# Designing an antibody against the RimO TRAM domain

The target is the TRAM domain of RimO, the ribosomal protein uS12 methylthiotransferase of Pasteurella multocida.

Target sequence: QQKVGKVFTVLVDEVDEEGIIARSIADAPEIDGVVYIDNPNRVAVKAGQFIEVKITRADAYDLYASLIN

Starting antibody Fv: VH: QVQLVQSGGGVVQPRRSLRLSCAASGFTFSSYDMHWVRQAPGKGLEWVAVIWDDGEKKYYADSVKGRFTVSRDNSKNTLYLQMNSLRAEDTSVYYCARLLFDIVGGRIIGFALDTWGQGTLVTVSS VL: QPVLTQPPSASGSPGQRVTISCSGSSSFLRRNEVNWYQQLPGTAPKLLIYSNNKRPSGVPDRFSGSKSGTSASLAISGLQSEDEAVYYCAAVSRTRLGVVVFGGGTKLTVL

The two are predicted to dock like this:
């Protein structure tokens, strides 16, 4: 909730045509769930890459975000 | 009682426009994402559009992108679909539907279209 | 572009158990929950199963859902004539939150 609108660096776990699945890095310990990321412009991203995302929704564990580009 | 009541359908010629309305009652409309889903005669359900509870995010099916605009007026508890540049293949019953989040222990564990309007027929015919 | 695939038809006799399958990619089905909608002739769809296996209030327990791997399934036990309808599986995309994918629908005939 309070994270909505903020920018985070996240570590990419999976990429496919639908979007990106990521997790938080160590310096964001309050994020202990999954980050679901929309990639409408199909920006090239690989598993293991760090990316910046803007949070659009959240629950107590998981975040929903858009890729910043 | 949660209810979605639709209006605005009819017969229109190709390349013309039509605006559908979906009036909500019995729940806090401004707290829910709303969807449009259509069904061509004798065919299956096709998702059309979503608008988030605050109106800030919208997504469209590729088949309608650039021609249809979803909007909402939270002060009037009403969802709209503006349909421009209509084609014969847009002939369908159009349903509005409410998206419910299934939340357990603070985690969203599912999403469902739990309440549907009665449907509005749009016929695009020369 | 995610796709959910259903058989176009299914049938059973009163009292029997019928299952309706819904197939998709393993990544799509692993990350997203499956819903089922019942559409009786001439009516709007009605939510039948949500979050893979939960029933809304008023849906009899003879309807059940499950999901594994690349497949989800709706089971109807004790089949009744009023179960004759079209059944749709669907999922809401978590990465494109709010985007809905519907299966093609399965027309169930009660013999």
């Amino acid at each position: 909730q309070q994270k909505v609108g903020k920018v985070f660096t996240v570590l990419v776990d999976e990429v496919d045509e639908e979007g990106i699945i990521a997790r938080s890095i160590a310096d964001a310990p309050e994020i202990d769930g999954v980050v679901y990321i929309d990639n409408p412009n199909r920006v090239a991203v690989k598993a293991g890459q760090f990316i910046e995302v803007k949070i659009t929704r959240a629950d107590a564990y998981d975040l929903y975000a858009s890729l910043i580009n | 009682q949660v209810q979605l009541v639709q209006s605005g359908g009819g017969v229109v010629q190709p390349r013309r426009s039509l605006r559908l309305s979906c009036a909500a009652s019995g729940f806090t409309f401004s707290s829910y994402d709303m969807h449009w889903v259509r069904q061509a005669p004798g065919k299956g359900l096709e998702w059309v559009a979503v608008i988030w509870d605050d109106g800030e995010k919208k997504y469209y099916a590729d088949s309608v992108k650039g021609r249809f605009t979803v909007s909402r007026d939270n002060s009037k508890n009403t969802l709209y679909l503006q349909m421009n540049s209509l084609r014969a293949e847009d002939t369908s019953v159009y349903y509005c539907a409410r998206l419910l989040f299934d939340i357990v222990g603070g985690r969203i564990i599912g999403f469902a279209l739990d309440t549907w309007g009665q449907g509005t027929l749009v016929t695009v015919s020369s | 572009q995610p796709v959910l695939t259903q058989p176009p038809s299914a049938s059973g006799s009163p009292g029997q158990r019928v299952t309706i399958s819904c197939s998709g990619s393993s990544s799509f089905l692993r990350r997203n929950e499956v819903n089922w909608y019942q559409q009786l002739p001439g009516t709007a769809p009605k939510l039948l199963i949500y979050s893979n296996n939960k029933r809304p209030s008023g849906v009899p327990d003879r309807f059940s859902g499950s999901k594994s791997g690349t497949s989800a399934s709706l089971a109807i036990s004790g089949l009744q004539s009023e179960d004759e309808a079209v059944y749709y599986c669907a999922a809401v995309s978590r990465t494109r939150l709010g985007v809905v994918v519907f299966g093609g629908g399965t027309k169930l005939t009660v013999l």

The site spans strands bearing Glu14, Ile21, Tyr36, Arg57 and Tyr64, and loops bearing Asp16, Glu18, Tyr61 and Asp62. Numbering is sequential along each chain, not by an antibody scheme.

All structures and binding effects here are computed predictions, not laboratory measurements. Each variant is compared with the incumbent, the best design so far, and its mutations are carried forward only if it takes that place.

## 1. CDR-H3 and CDR-L1

Q: What do heavy-chain p.Phe111Trp and light-chain p.Phe28Lys do together?

A: Predicted affinity falls sharply. The original phenylalanines rest against target Tyr64 and Glu18, respectively. The variant cannot be placed reliably, so neither mutation can be singled out.

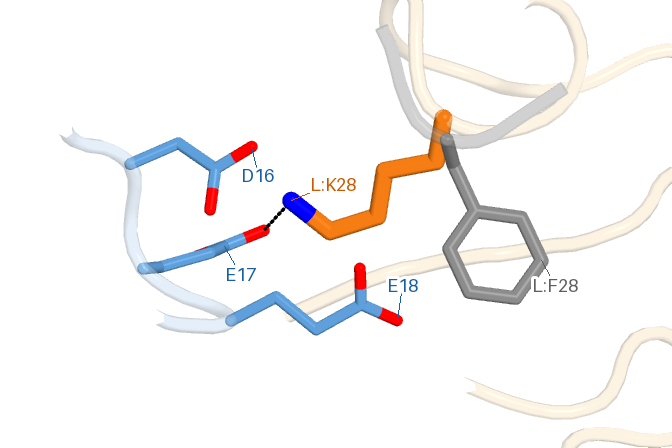
Light-chain p.Phe28Lys near target Asp16, Glu17 and Glu18, with the old side chain gray, the new orange and target residues blue. Dashes in these pictures mark polar contacts in a single prediction; the text goes by what most predictions agree on, which may be fewer bonds.

## 2. CDR-L3

Q: How does light-chain p.Thr95Ser fare?

A: Computed binding goes down. Serine keeps the backbone hydrogen bond to target Asp38 and touches Glu18, but loses threonine's bond to the Glu18 backbone and its packing on Gly19 and Tyr36. Light-chain Arg31 also loses its Glu18 salt bridge. The missing methyl probably leaves this spot underfilled.

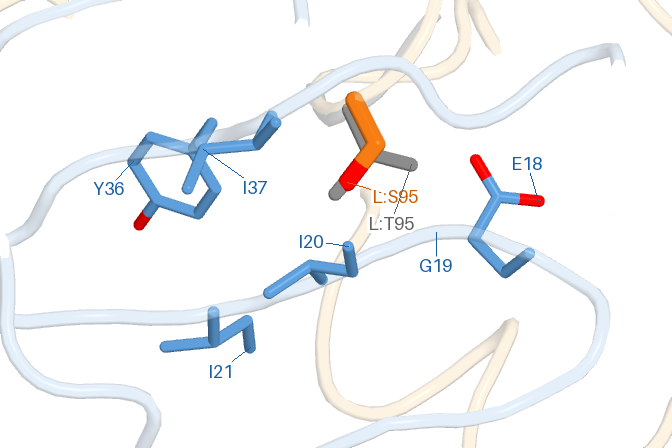
Light-chain p.Thr95Ser near target Glu18, Gly19 and Tyr36.

## 3. CDR-H3

Q: What follows from heavy-chain p.Gly106Arg?

A: Predicted affinity is about unchanged. The backbone hydrogen bond to target Ala60 persists, and arginine adds packing there without finding a charged partner.

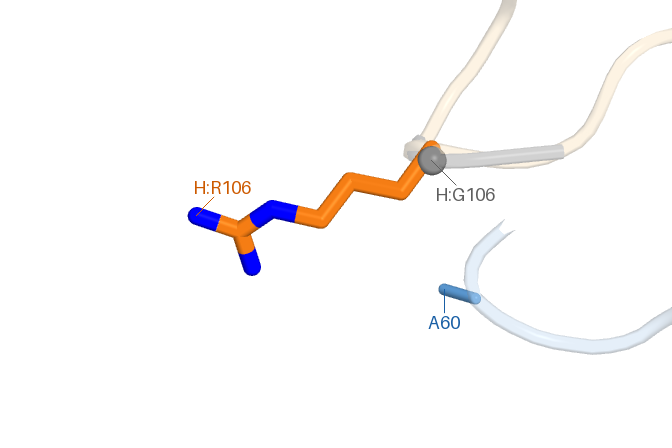
Heavy-chain p.Gly106Arg beside target Ala60.

## 4. CDR-H3

Q: And heavy-chain p.Ile103Thr?

A: Predicted affinity rises, making this the incumbent. Neither residue touches the target consistently, so contacts do not explain the gain.

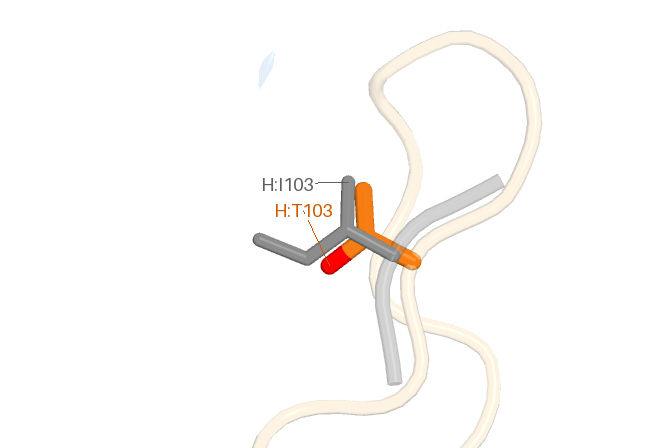
Heavy-chain p.Ile103Thr, with no target residue close enough to draw.

## 5. CDR-L3

Q: What does light-chain p.Thr95Arg do?

A: It is computed to be favorable and joins the incumbent. Arginine gives up threonine's bond to the target's Glu18 backbone but forms salt bridges with Asp16 and Glu18. Packing extends beyond Gly19 and Tyr36 to Glu18, Ile20, Ile21 and Ile37, and the Asp38 backbone bond stays. A long, positively tipped side chain seems to suit this acid-edged surface.

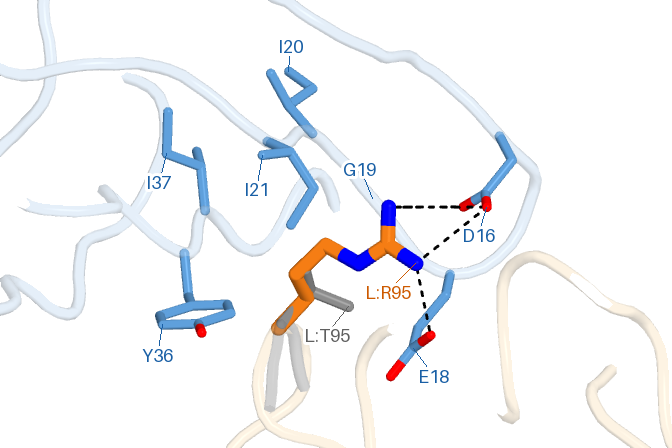
Light-chain p.Thr95Arg among target Asp16, Glu18, Ile21 and Tyr36.

## 6. CDR-H3

Q: How does heavy-chain p.Gly106Arg fare in the current incumbent?

A: Computed binding goes down steeply. The backbone bond to target Ala60 remains, so contacts leave the drop unexplained. A mutation tolerated in one background may not be in another.

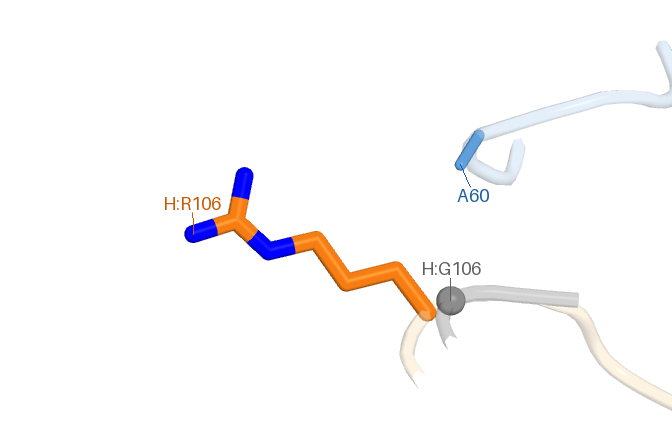
Heavy-chain p.Gly106Arg next to target Ala60.

## 7. CDR-L3

Q: What comes of light-chain p.Arg95Tyr?

A: The variant is expected to be a weaker binder. Tyrosine covers much the same surface and hydrogen-bonds to target Asp16, but both salt bridges and the Asp38 backbone bond go. Nearby contacts shift, and heavy-chain Phe111 leaves target Tyr64. Bulk apparently cannot replace charge.

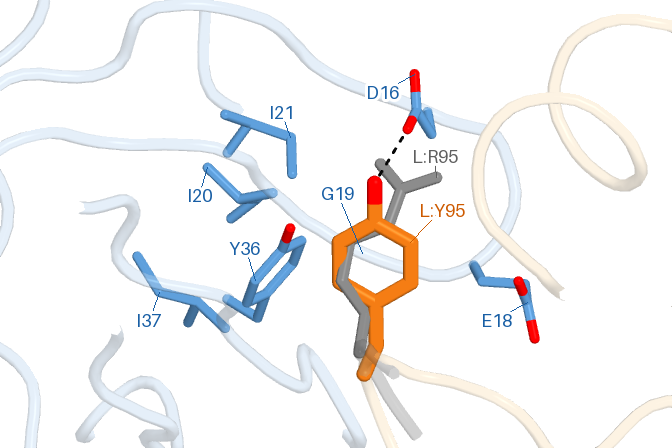
Light-chain p.Arg95Tyr among target Asp16, Glu18, Ile21 and Tyr36.

## 8. CDR-H3 and CDR-L3

Q: What about heavy-chain p.Phe101Glu with light-chain p.Arg95Ala?

A: Predicted affinity is lower. Phenylalanine lies against target Arg57, whereas glutamate hardly reaches it despite their opposite charges. Alanine makes backbone bonds but loses arginine's salt bridges and most of its packing. Either loss could be responsible.

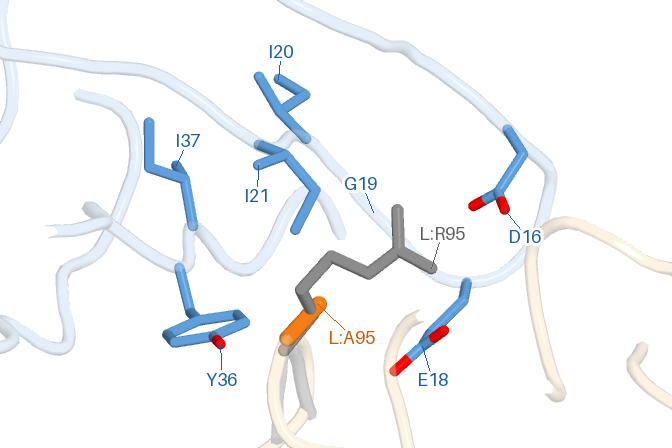
Light-chain p.Arg95Ala near target Asp16, Glu18 and Gly19.

## 9. CDR-H2 and CDR-H3

Q: What do heavy-chain p.Asp53Ser and p.Gly105Gln do?

A: Computed binding holds roughly steady. Serine gives up the salt bridge to target Arg57, while glutamine, like glycine, only grazes Tyr61. The bridge may be dispensable because heavy-chain Asp33 also pairs with Arg57.

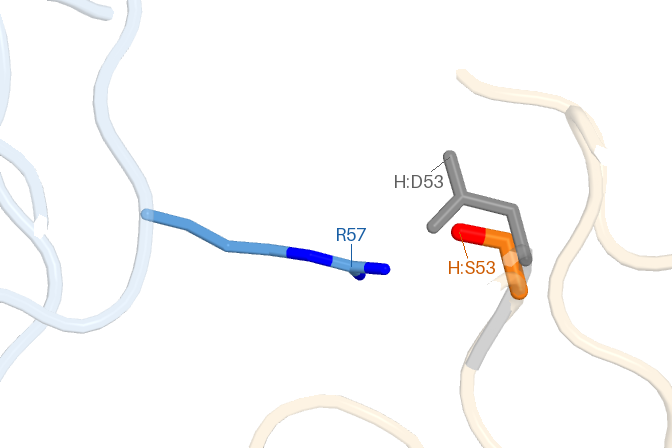
Heavy-chain p.Asp53Ser beside target Arg57.

## 10. CDR-L1 and CDR-L3

Q: How do light-chain p.Arg31Phe and p.Arg96Gln fare?

A: The pair is computed to be strongly unfavorable. Phenylalanine packs against target Glu14, Ile21 and Tyr36 but cannot keep arginine's Glu14 salt bridge. Gln96 rests on target Glu18, where arginine only brushed Glu18 and Asp38. Leaving Glu14 with one fewer polar partner may matter, though the mutations are not separated.

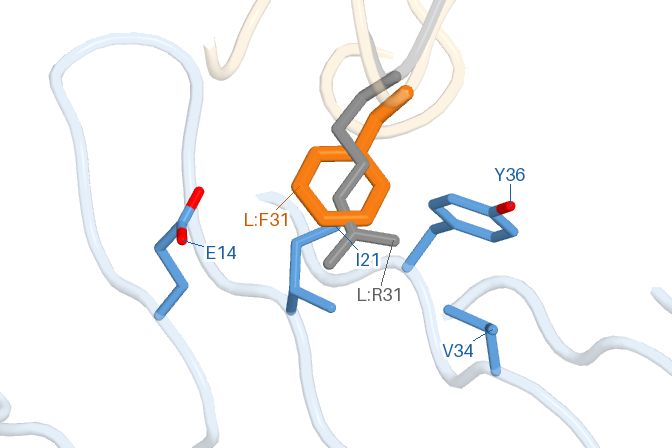
Light-chain p.Arg31Phe near target Glu14, Ile21 and Tyr36.

## 11. CDR-H3

Q: What happens with heavy-chain p.Arg107Met?

A: Predicted affinity falls sharply. Arginine lies against target Tyr61 and forms a salt bridge with Asp62, while the variant has no dependable binding pose. Methionine is long but uncharged, which suggests the charge helps anchor this loop.

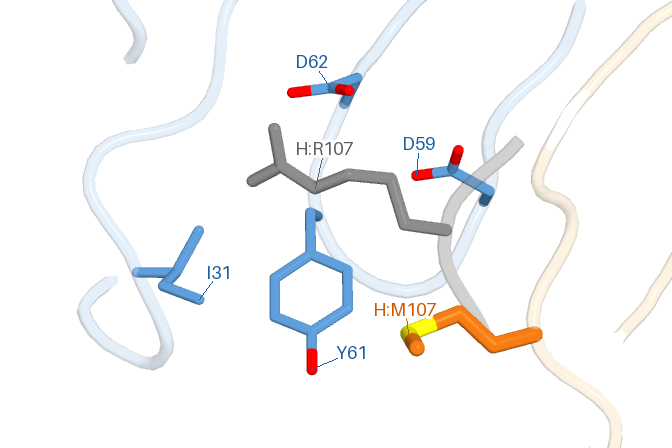
Heavy-chain p.Arg107Met, laid onto the earlier design's pose, near target Asp59, Tyr61 and Asp62.

## 12. CDR-H3 and CDR-L3

Q: And heavy-chain p.Ile108Tyr with light-chain p.Arg95Ala?

A: A much weaker binder is expected. Tyrosine keeps isoleucine's backbone bond and packing with target Asp59 and adds Tyr64, which heavy-chain Phe111 lets go. Alanine again lacks the salt bridges and most packing. Crowding at Tyr64 may compound that loss, but neither mutation is tested alone.

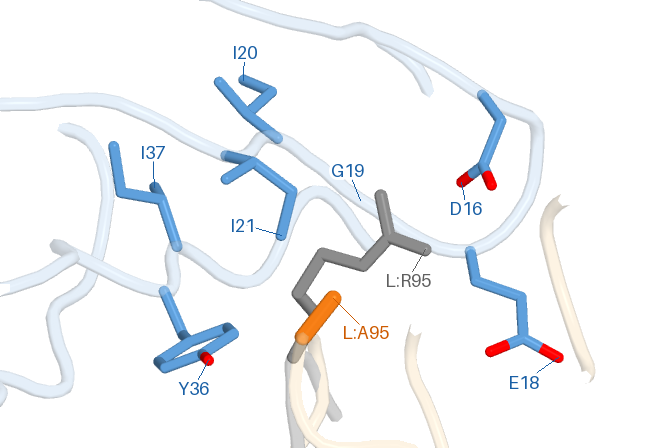
Light-chain p.Arg95Ala near target Glu18, Gly19 and Tyr36.

## 13. CDR-H2 and CDR-L1

Q: What do heavy-chain p.Lys57Tyr and light-chain p.Arg31Tyr do?

A: Computed binding goes up, and both enter the incumbent. Heavy-chain Tyr57 settles against target Thr56, which lysine scarcely reached. Light-chain Tyr31 trades the salt bridge to target Glu14 for a hydrogen bond and packing, while still covering Ile21. Unlike phenylalanine, it offers the acid a hydroxyl, though credit belongs to the pair.

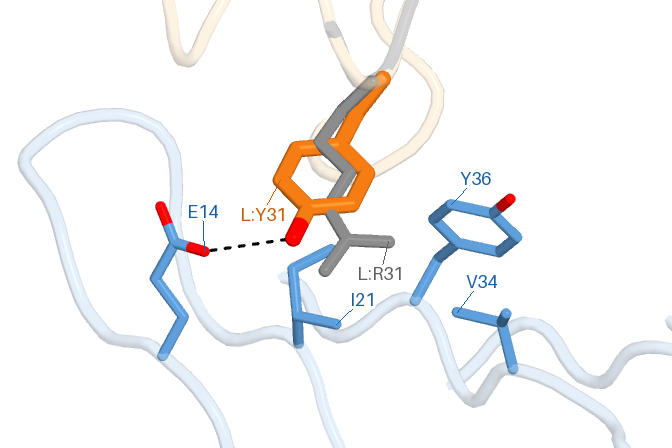
Light-chain p.Arg31Tyr near target Glu14, Ile21 and Tyr36.

## 14. CDR-H3

Q: What does heavy-chain p.Gly105Gln do alone?

A: Predicted affinity stays about level. Both residues merely skim target Tyr61, so the added side chain appears to have little to engage.

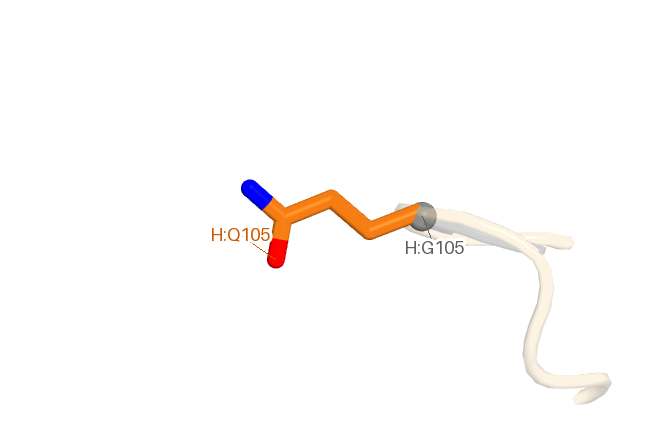
Heavy-chain p.Gly105Gln, with no target residue close enough to draw.

## 15. CDR-H2 and CDR-L3

Q: What follows from heavy-chain p.Trp52Ile with light-chain p.Arg94Phe?

A: Predicted affinity is far lower. In the incumbent, tryptophan covers target Thr56 and Arg57, while arginine lies against Tyr36 and Tyr64 and hydrogen-bonds to the latter. The variant's placement is too uncertain to show which loss matters.

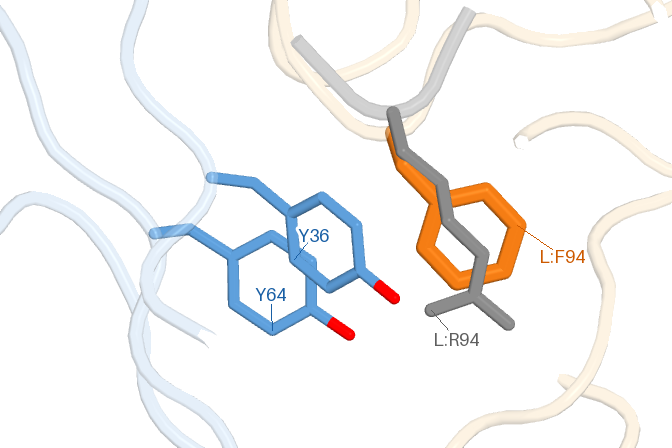
Light-chain p.Arg94Phe near target Tyr36 and Tyr64.

## 16. CDR-H3

Q: How does heavy-chain p.Leu99Phe fare?

A: It is computed to be roughly neutral. Neither side chain makes lasting contact with the target.

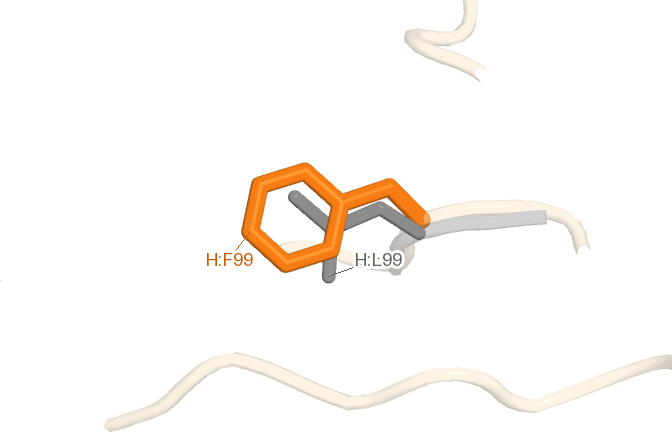
Heavy-chain p.Leu99Phe, with no target residue close enough to draw.

## 17. CDR-H1

Q: What about heavy-chain p.Asp33Trp?

A: Computed binding is little changed. The salt bridge to target Arg57 gives way to packing, and heavy-chain Phe111 loses target Tyr64. An aromatic ring against arginine may compensate, especially with heavy-chain Asp53 still present.

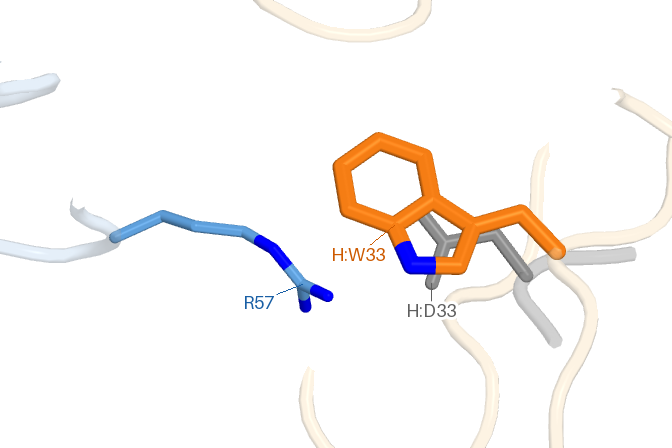
Heavy-chain p.Asp33Trp beside target Arg57.

## 18. CDR-H2 and CDR-L1

Q: What do heavy-chain p.Trp52Ser and light-chain p.Tyr31Val do?

A: Predicted affinity falls steeply. Serine loses tryptophan's cover of target Thr56 and hardly reaches Arg57. Valine keeps Ile21 and adds Tyr36 but abandons Glu14. Both smaller side chains plausibly contribute.

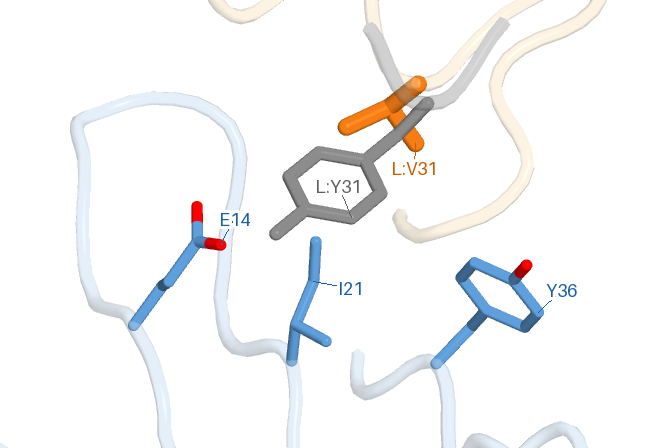
Light-chain p.Tyr31Val near target Glu14, Ile21 and Tyr36.

## What the predictions favor

The best design is variant 13, carrying heavy-chain p.Lys57Tyr and p.Ile103Thr with light-chain p.Arg31Tyr and p.Thr95Arg. Its predicted affinity is far higher than the start's, and its interface is modelled with confidence.

Final sequence: VH: QVQLVQSGGGVVQPRRSLRLSCAASGFTFSSYDMHWVRQAPGKGLEWVAVIWDDGEYKYYADSVKGRFTVSRDNSKNTLYLQMNSLRAEDTSVYYCARLLFDTVGGRIIGFALDTWGQGTLVTVSS VL: QPVLTQPPSASGSPGQRVTISCSGSSSFLRYNEVNWYQQLPGTAPKLLIYSNNKRPSGVPDRFSGSKSGTSASLAISGLQSEDEAVYYCAAVSRRRLGVVVFGGGTKLTVL

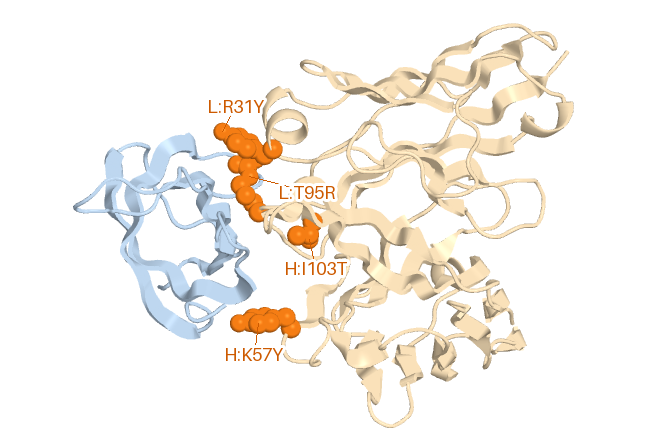
The final complex, with the target pale blue, the binder pale orange and side chains that differ from the start as orange spheres.

The predictions most clearly favor two arginines facing the target's acidic loops. Light-chain Arg95 pairs with Asp16 and packs from Glu18 to Ile21 and on Tyr36, while heavy-chain Arg107 pairs with Asp62 and rests on Tyr61.

Paired mutations suggest, less firmly, a hydrogen-bond donor for target Glu14 at light-chain 31, and aromatic cover for target Thr56 and Arg57 from heavy-chain Trp52, Tyr57 and Phe101. They also support keeping light-chain Arg94 and heavy-chain Phe111 against target Tyr64. Heavy-chain Thr103 is favored without an evident contact, while heavy-chain 33, 53, 99 and 105 tolerate the changes tried.

The models argue against shortening or neutralizing the two key arginines, shrinking heavy-chain Trp52, placing a purely nonpolar side chain at light-chain 31, or replacing heavy-chain Gly106 with arginine.